A patch of protein crowded with carboxylates is awkward to bind: each charge that is drawn out of water needs a polar partner, while the nonpolar groups between them need a snug cover. This site, on a DUF4183 domain-containing protein from Priestia, posed that problem, with acidic loops and strands interrupted by leucine, valine and proline.

Target sequence: MATTSLLYVTSSDGEKLEYTDSDASPNSETNEILSPSEVSYINLFINGMIQPQSNYTVEKGKLVLNEPLEETTPIVLQFIIIN

Starting antibody Fv: VH: QVQLVQSGAEVKKPGSSVKVSCKASGYTDSSYAMHWVRQAPGQGLEWIGYIFRLRDLTEYNQKFKDKATITADESTNTAYMELSSLRSEDTAVYYCARRESGNGYWGQGTLVTVSS VL: DIQMTQSPSTLSASVGDRVTITCSASSSVTAVHWYQQKPGKAPKLLIYTTDELASGVPARFSGSGSGTEFTLTISSLQPDDFATYYCHQRHRNSYTFGQGTKVEVK

All structures were computed, and each change in binding reflects how a prediction model rated the variant's interface, not a measurement. Numbering runs sequentially along each chain. Binder residues carry the label VH or VL, and unlabelled residues are the target's.

## Trial 1: VH 103

The first swap was VH Asn103→His, in CDR-H3, where the asparagine had no steady contact with the target. This form of the binder was predicted to grip just as tightly as the starting design, which remained the running best. Histidine found no partner either, so the position probably lay outside the working interface.

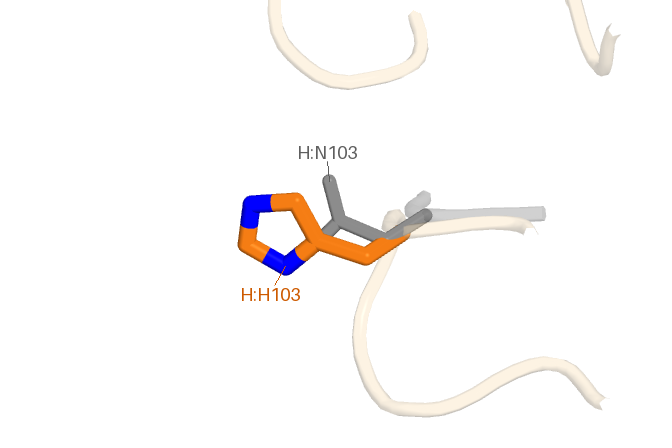
VH Asn103→His is shown with no target residue near enough to draw; in the close-ups, old side chains are gray, new ones orange and target residues blue. Each close-up shows one of several predicted models, with close polar atoms joined by dashes; the text goes by what most predictions agree on, which may be fewer bonds.

## Trial 2: VH 33 and VL 30

In VH Ala33→Lys + VL Thr30→Asn, the CDR-H1 alanine had only grazed Glu15, and the CDR-L1 threonine Glu70 and Glu71. With both swaps included, the binder was expected to underperform the running best. VH Lys33 hydrogen-bonded to the backbones of Gly14 and Glu15, and VL Asn30 to that of Glu71. However, VH Leu54 left Val64, and VH Arg55 lost its bonds to Thr57 and Val64. Those losses may have outweighed the gains, though neither swap could be blamed individually.

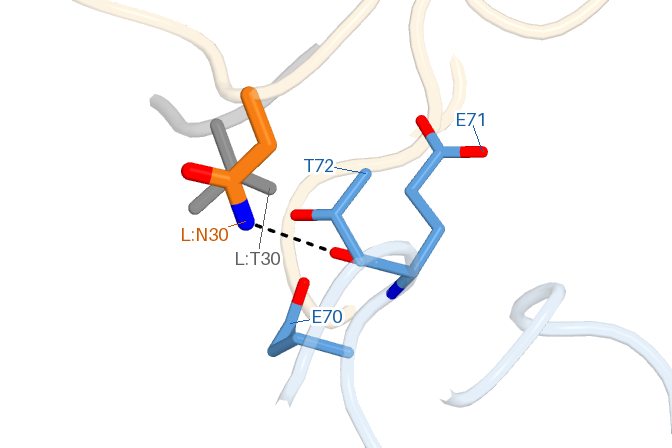
VL Thr30→Asn is shown beside target Glu70, Glu71 and Thr72.

## Trial 3: VH 55 and VL 90

VH Arg55→Gly + VL Arg90→Asp replaced two arginines. The first, in CDR-H2, had hydrogen-bonded to Thr57, Asn66 and the backbones of Val64 and Leu65; the second, in CDR-L3, had formed a salt bridge with Glu15. What the pair did to predicted binding was reduce it sharply. No reliable pose emerged. Removing a hydrogen-bond donor and putting an acid opposite Glu15 could each have hurt.

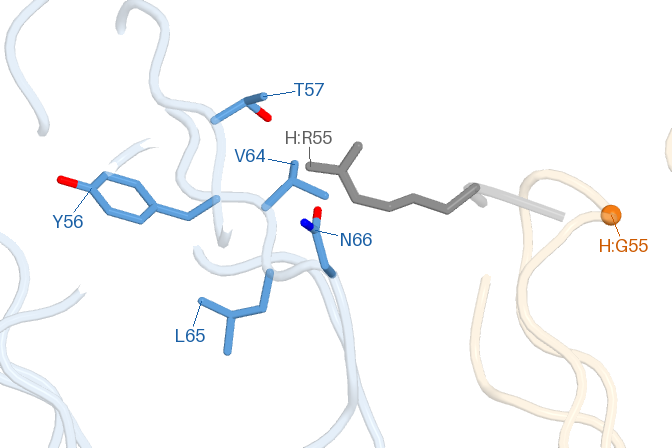
VH Arg55→Gly, laid onto the earlier design's pose, is shown with target Thr57, Val64, Leu65 and Asn66.

## Trial 4: VH 50

VH Tyr50→Trp enlarged a CDR-H2 ring that had just brushed Pro68. Modelled with the target, the variant was seemingly a weaker binder. Tryptophan did pack on Pro68, and new bonds appeared from VH Ala33 to the Glu15 backbone and from VL Arg90 to that of Gly14. These contacts did not explain the decline.

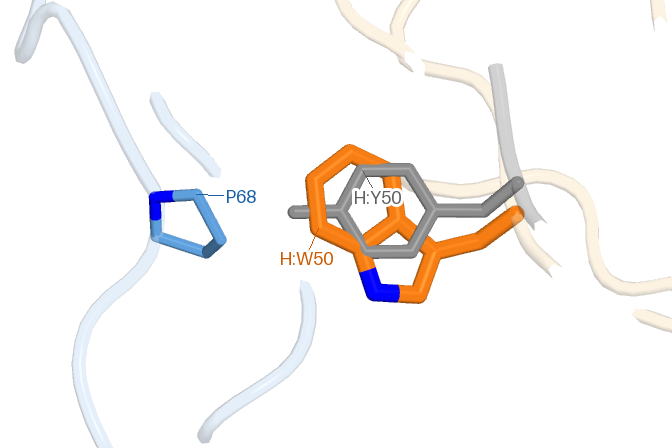
VH Tyr50→Trp is shown next to target Pro68.

## Trial 5: VL 52

VL Glu52→Asn removed a CDR-L2 acid that had no lasting target contact. The predicted complex was likely no different from that of the running best, and the swap was not kept. Asparagine touched nothing either, suggesting that this charge was too remote to matter.

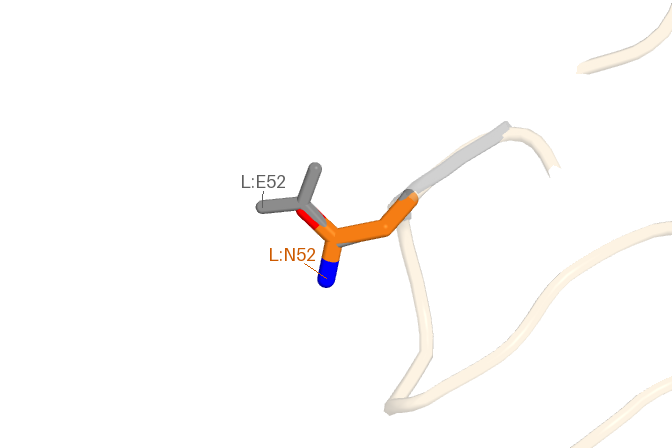
VL Glu52→Asn is shown with no target residue in drawing range.

## Trial 6: VH 33 and 55

VH Ala33→Gly + VH Arg55→Ala trimmed both the methyl near Glu15 and the arginine bonded around Val64, Leu65 and Asn66. This form was predicted to grip far less tightly. The model could not place it with confidence. Loss of the arginine, shared with trial 3, was the likelier cause, although glycine might also have loosened CDR-H1.

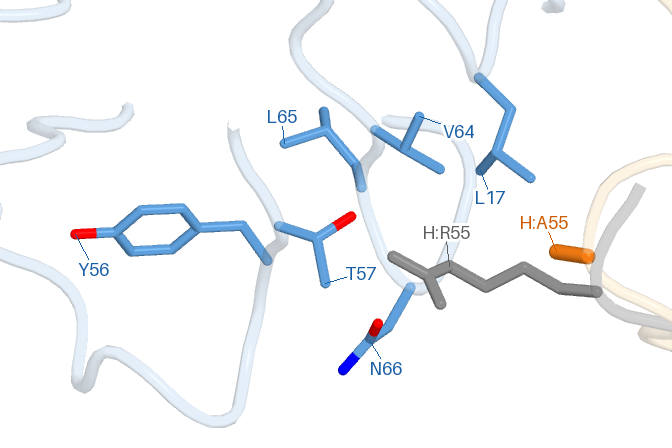
VH Arg55→Ala is shown with target Leu17, Thr57, Val64, Leu65 and Asn66.

## Trial 7: VH 32 and 54

In VH Tyr32→Glu + VH Leu54→Phe, the tyrosine had hydrogen-bonded to Asp13 and lain against Glu15 and Lys16, while the leucine had rested on Val64. Carrying both, the binder was expected to fall far short of the running best. Its position on the target was uncertain. A carboxylate near Asp13 and Glu15 would plausibly be repelled, but the bulkier phenylalanine could also have contributed.

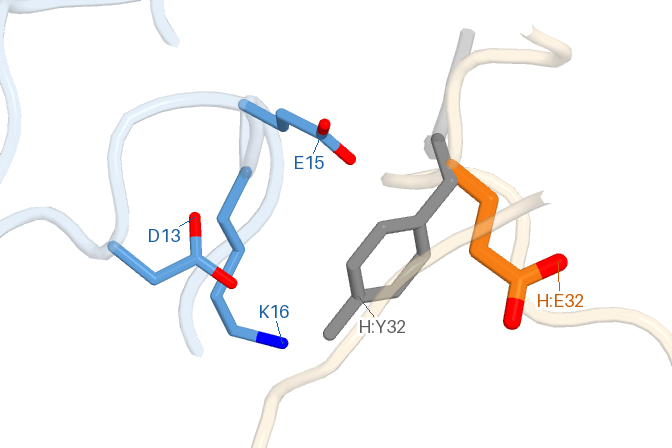
VH Tyr32→Glu is shown with target Asp13, Glu15 and Lys16.

## Trial 8: VH 52 and VL 93

VH Phe52→Ile + VL Asn93→Arg changed a CDR-H2 ring packed on Glu15, Lys16, Leu17 and Pro68, and a CDR-L3 asparagine without a steady partner. The effect on predicted binding was to improve it, and this variant became the running best.

VH Ile52 kept to the nonpolar Leu17 and Pro68, while VL Arg93 formed a salt bridge with Glu67. VH Ala33 gained a backbone bond with Glu15 and VH Leu57 packed on Glu67, though VH Arg55 lost its bond to Thr57. The smaller side chain may have let the Glu15 loop settle closer, or the added charge may have helped; the trial could not separate them.

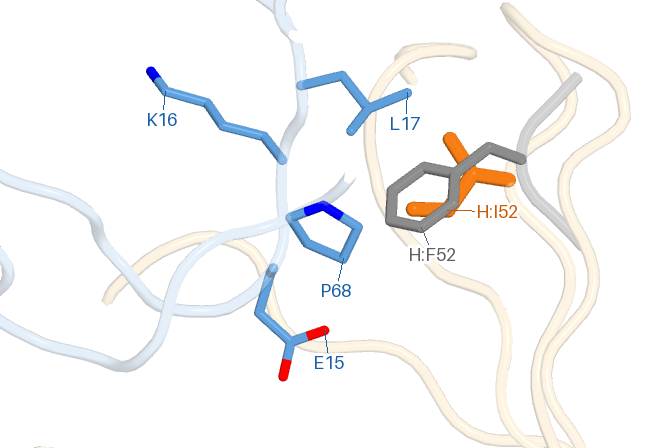
VH Phe52→Ile is shown among target Glu15, Lys16, Leu17 and Pro68.

## Trial 9: VH 55 and VL 93

VH Arg55→Phe + VL Arg93→Lys altered the arginine lying on Leu17 and bonded to Val64, Leu65 and Asn66, along with the new partner of Glu67. In the model, the variant appeared a much weaker binder. It had no trustworthy pose. Lysine preserved the charge, so suspicion fell mainly on phenylalanine, whose ring cannot donate conventional hydrogen bonds.

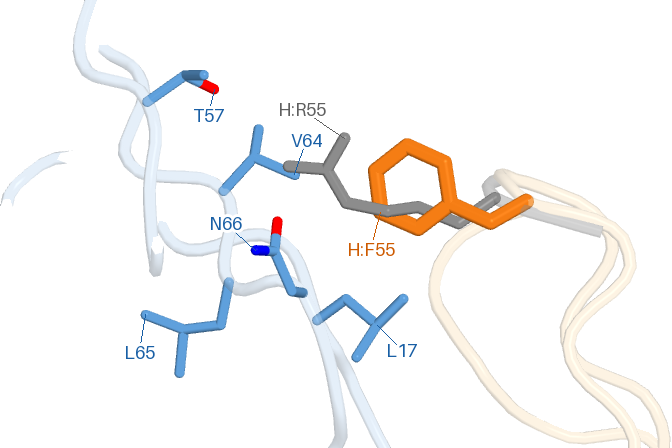
VH Arg55→Phe is shown with target Leu17, Val64, Leu65 and Asn66.

## Trial 10: VH 33

VH Ala33→Tyr put a ring where alanine had bonded to Glu15, backbone to backbone. The modelled complex was likely far looser than with the running best. Tyrosine kept that bond and packed on Gly14, Glu15, Lys16 and Pro68, but VH Tyr32 came off Glu15, VH Arg55 off the Val64 backbone and VH Leu57 off Glu67. The rigid ring seemed to win its contacts by displacing its neighbours.

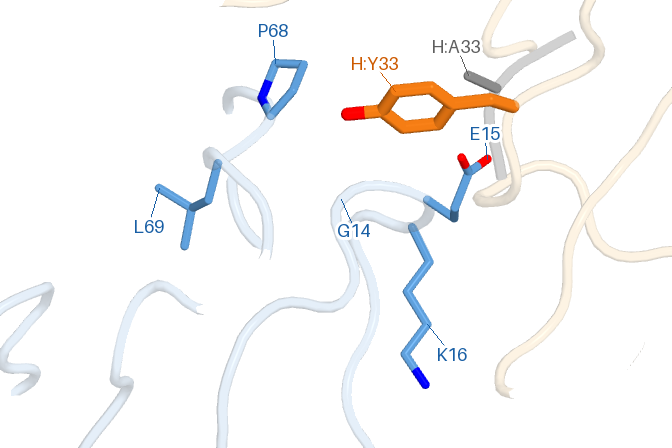
VH Ala33→Tyr is shown with target Gly14, Glu15, Lys16 and Pro68.

## Trial 11: VH 99 and VL 92

In VH Arg99→Lys + VL Arg92→Tyr, the CDR-H3 arginine had formed salt bridges with Glu15 and Glu71 and bonded to the Asp13 backbone. The CDR-L3 arginine had held Glu70 through its own backbone. This form was predicted to grip less tightly. VL Tyr92 retained that bond, but VH Lys99 scarcely reached Asp13 or Glu15, and VL Arg90 took over the contacts with Asp13 and Glu71. Arginine's longer reach and broad guanidinium group were probably missed at VH 99.

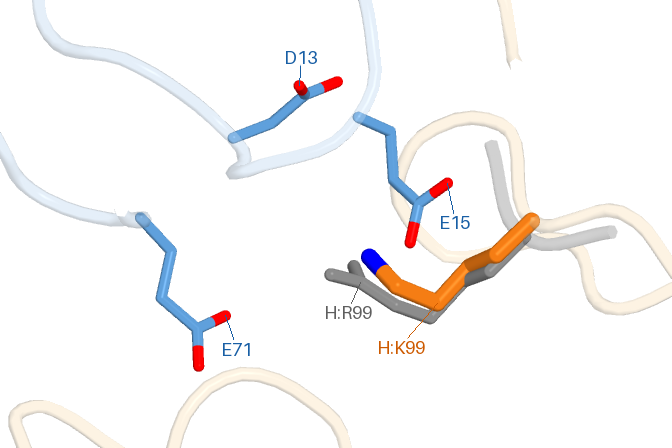
VH Arg99→Lys is shown with target Asp13, Glu15 and Glu71.

## Trial 12: VH 55 and 57

VH Arg55→Phe + VH Leu57→Ile changed the arginine bonded around Asn66 and the leucine resting on Glu67. With these included, the binder was expected to trail the running best by a wide margin. Again no dependable pose was found. Phenylalanine had now fared badly beside two different conservative swaps, strengthening the case against it.

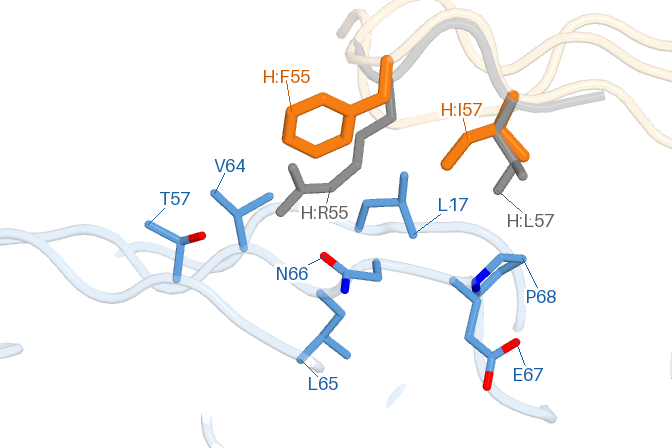
VH Arg55→Phe + VH Leu57→Ile is shown with target Leu17, Val64, Leu65, Asn66, Glu67 and Pro68.

## Trial 13: VL 92

VL Arg92→Gly removed the side chain from a residue whose backbone had bonded to Glu70. What this did to predicted binding was essentially nothing, and the running best stood. Glycine only skimmed Glu70, so neither the side chain nor the bond seemed important. That also pointed to VH Lys99 as the likelier liability in trial 11.

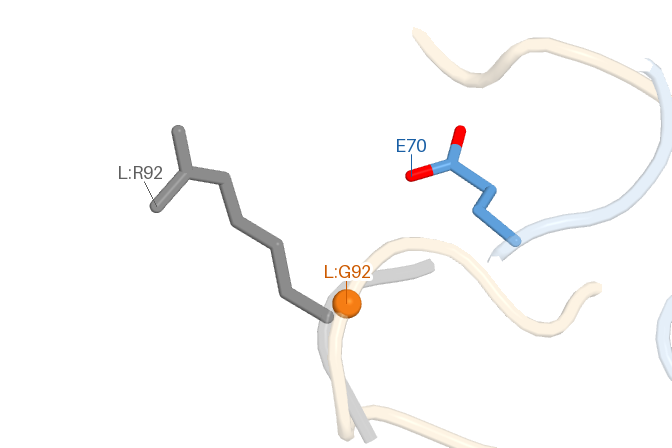
VL Arg92→Gly is shown beside target Glu70.

## Trial 14: VH 55 and VL 90

VH Arg55→Lys + VL Arg90→Lys kept both positive charges. The VH arginine had contacted Leu17, Asn66 and the Val64 and Leu65 backbones, and the VL arginine had paired with Glu15. Modelled in complex, the variant was seemingly a stronger binder, and it became the running best.

VH Lys55 still packed on Leu17 and hydrogen-bonded to Asn66, but gave up the backbone bonds, which were evidently dispensable. VL Lys90 bridged Glu15 and Glu71 and bonded to the Gly14 backbone. Its compact ammonium group may have fitted better between the acids, though neither swap was tested alone.

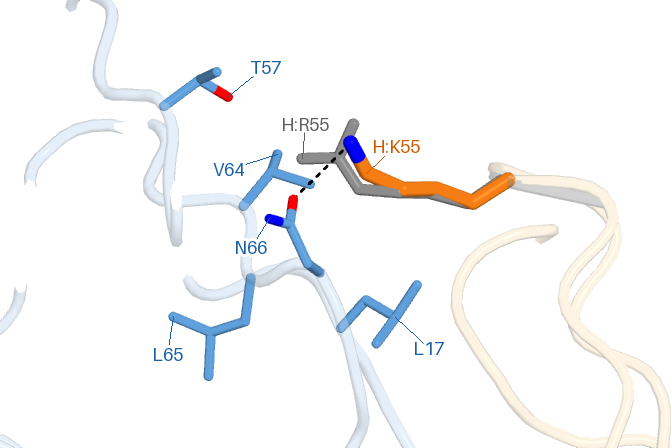
VH Arg55→Lys is shown with target Leu17, Val64, Leu65 and Asn66.

## Trial 15: VH 33 and 54

VH Ala33→His + VH Leu54→Asp replaced the alanine bonded to the Glu15 backbone and a leucine now only lightly touching Leu17, Glu18 and Val64. The predicted complex was likely much looser. VH His33 packed on Glu15 and Pro68, while VH Asp54 sat near the like-charged Glu18. VH Ser31 lost its backbone bond with Leu17, and VH Tyr32 left Glu15 and Lys16. Crowding by the ring and charge repulsion were both plausible causes.

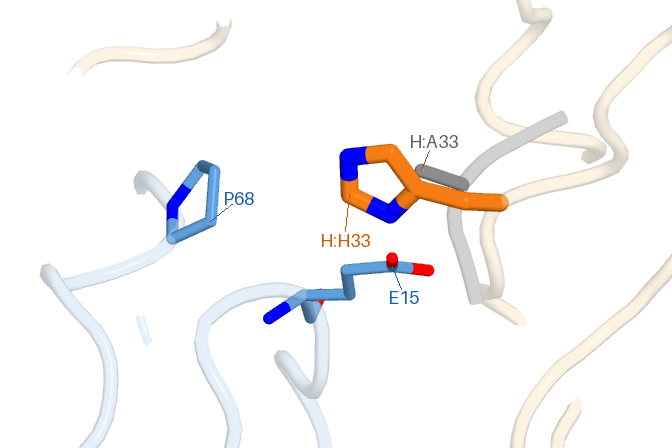
VH Ala33→His is shown with target Glu15 and Pro68.

## Trial 16: VH 55

VH Lys55→Asp reversed the charge of the residue that lay on Leu17 and bonded to Asn66. This form was predicted to grip less tightly. Aspartate hardly reached either partner. As a lone swap, it supported the inference that this position needed length and a positive, hydrogen-donating tip.

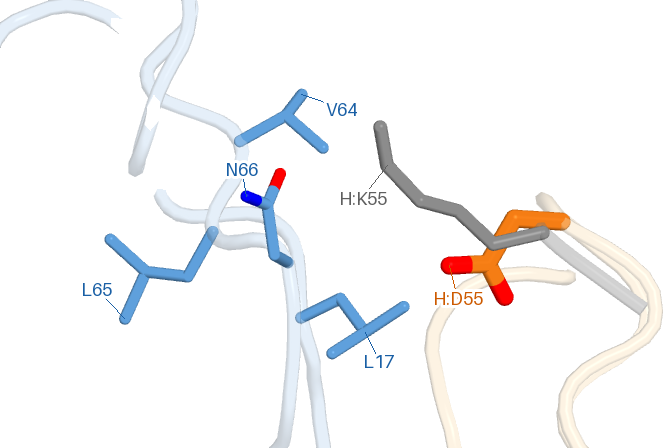
VH Lys55→Asp is shown with target Leu17, Val64, Leu65 and Asn66.

## Trial 17: VH 33

VH Ala33→Lys returned, now alone, at the alanine whose backbone bonded to Glu15. With it included, the binder was expected to outbind the running best, which it replaced.

VH Lys33 kept that bond, added one to the Gly14 backbone and packed on Glu15 and Pro68. VL His33 took over from VL Thr49 in bonding to Glu71, and VL His91 lost its bond to Glu70. A slender, flexible cation probably suited this acidic gap better than a ring. The opposite result in trial 2 could have come from VL Asn30 or from the earlier background, including the bulkier VH Phe52.

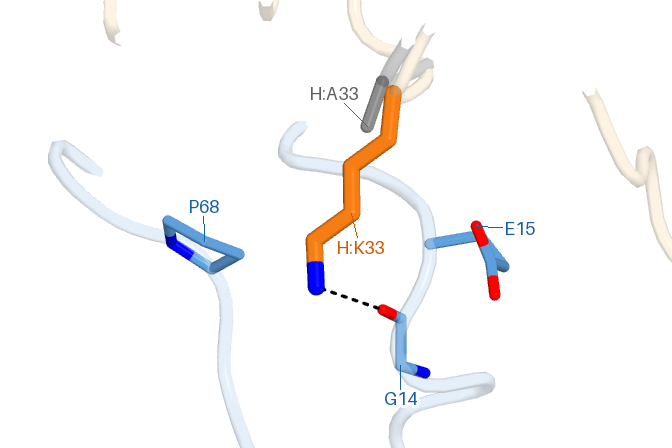
VH Ala33→Lys is shown with target Gly14, Glu15 and Pro68.

## Trial 18: VH 33 and 52

VH Lys33→Pro + VH Ile52→Gly changed the lysine engaging Gly14, Glu15 and Pro68, and the isoleucine covering Leu17 and Pro68. The effect on predicted binding was to reduce it greatly. VH Pro33 packed only on Leu17, which VH Gly52 just grazed, and VH Ser31 and VH Lys55 stopped packing there. Proline lacks a backbone NH and glycine offers no nonpolar cover, so both probably contributed.

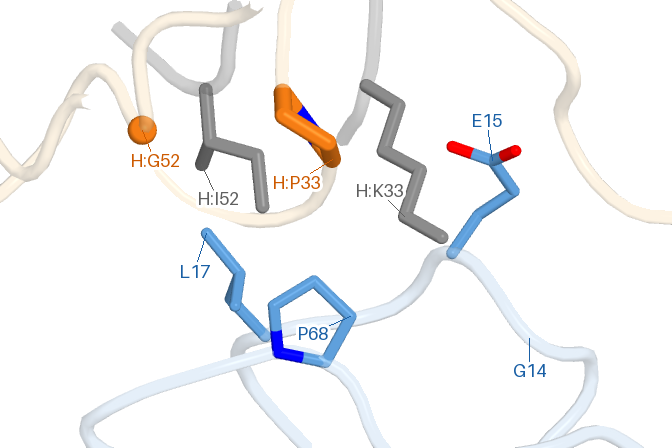
VH Lys33→Pro + VH Ile52→Gly is shown with target Gly14, Glu15, Leu17 and Pro68.

## The resulting design

The best design came from trial 17 and carried VH Ala33→Lys + VH Phe52→Ile + VH Arg55→Lys + VL Arg90→Lys + VL Asn93→Arg. It was predicted to bind far better than the start, with a confidently modelled interface.

Final sequence: VH: QVQLVQSGAEVKKPGSSVKVSCKASGYTDSSYKMHWVRQAPGQGLEWIGYIIRLKDLTEYNQKFKDKATITADESTNTAYMELSSLRSEDTAVYYCARRESGNGYWGQGTLVTVSS VL: DIQMTQSPSTLSASVGDRVTITCSASSSVTAVHWYQQKPGKAPKLLIYTTDELASGVPARFSGSGSGTEFTLTISSLQPDDFATYYCHQKHRRSYTFGQGTKVEVK

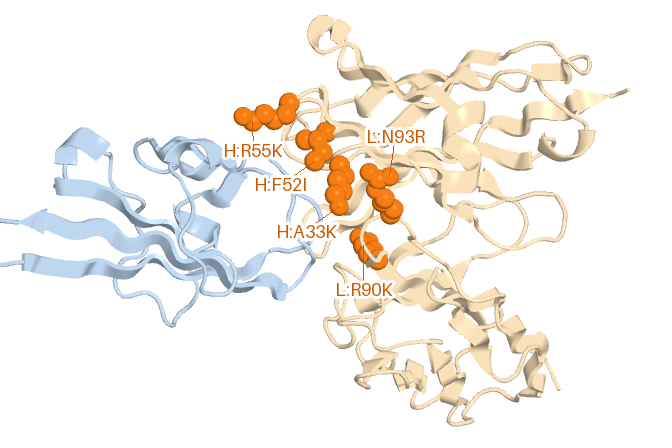
The whole final complex is shown with the target pale blue, the binder pale orange and the side chains that differ from the start as orange spheres.

## What the target wanted

The predictions favored positive, hydrogen-donating side chains around Glu15 and its neighbouring backbone: arginine at VH 99, lysine at VL 90 and VH 33, and histidine at VH 35. Along the same stretch, VH Tyr32 covered Glu15 and Lys16, and VH Ser31 paired with the Leu17 backbone. Leu17 and Pro68 suited a medium-sized aliphatic residue at VH 52, while VH 55 called for a long, basic side chain reaching Asn66. VL Ala31 and VL His33 held Glu71. The salt bridge from VL Arg93 was absent from the final model, leaving its value uncertain.

The predictions disfavored rings at VH 33, tryptophan at VH 50, and short or aromatic residues at VH 55. Acids facing this acidic surface also fared poorly, although most were tested alongside another swap. Above all, the modelled interface favored side chains that fitted without dislodging their neighbours' contacts.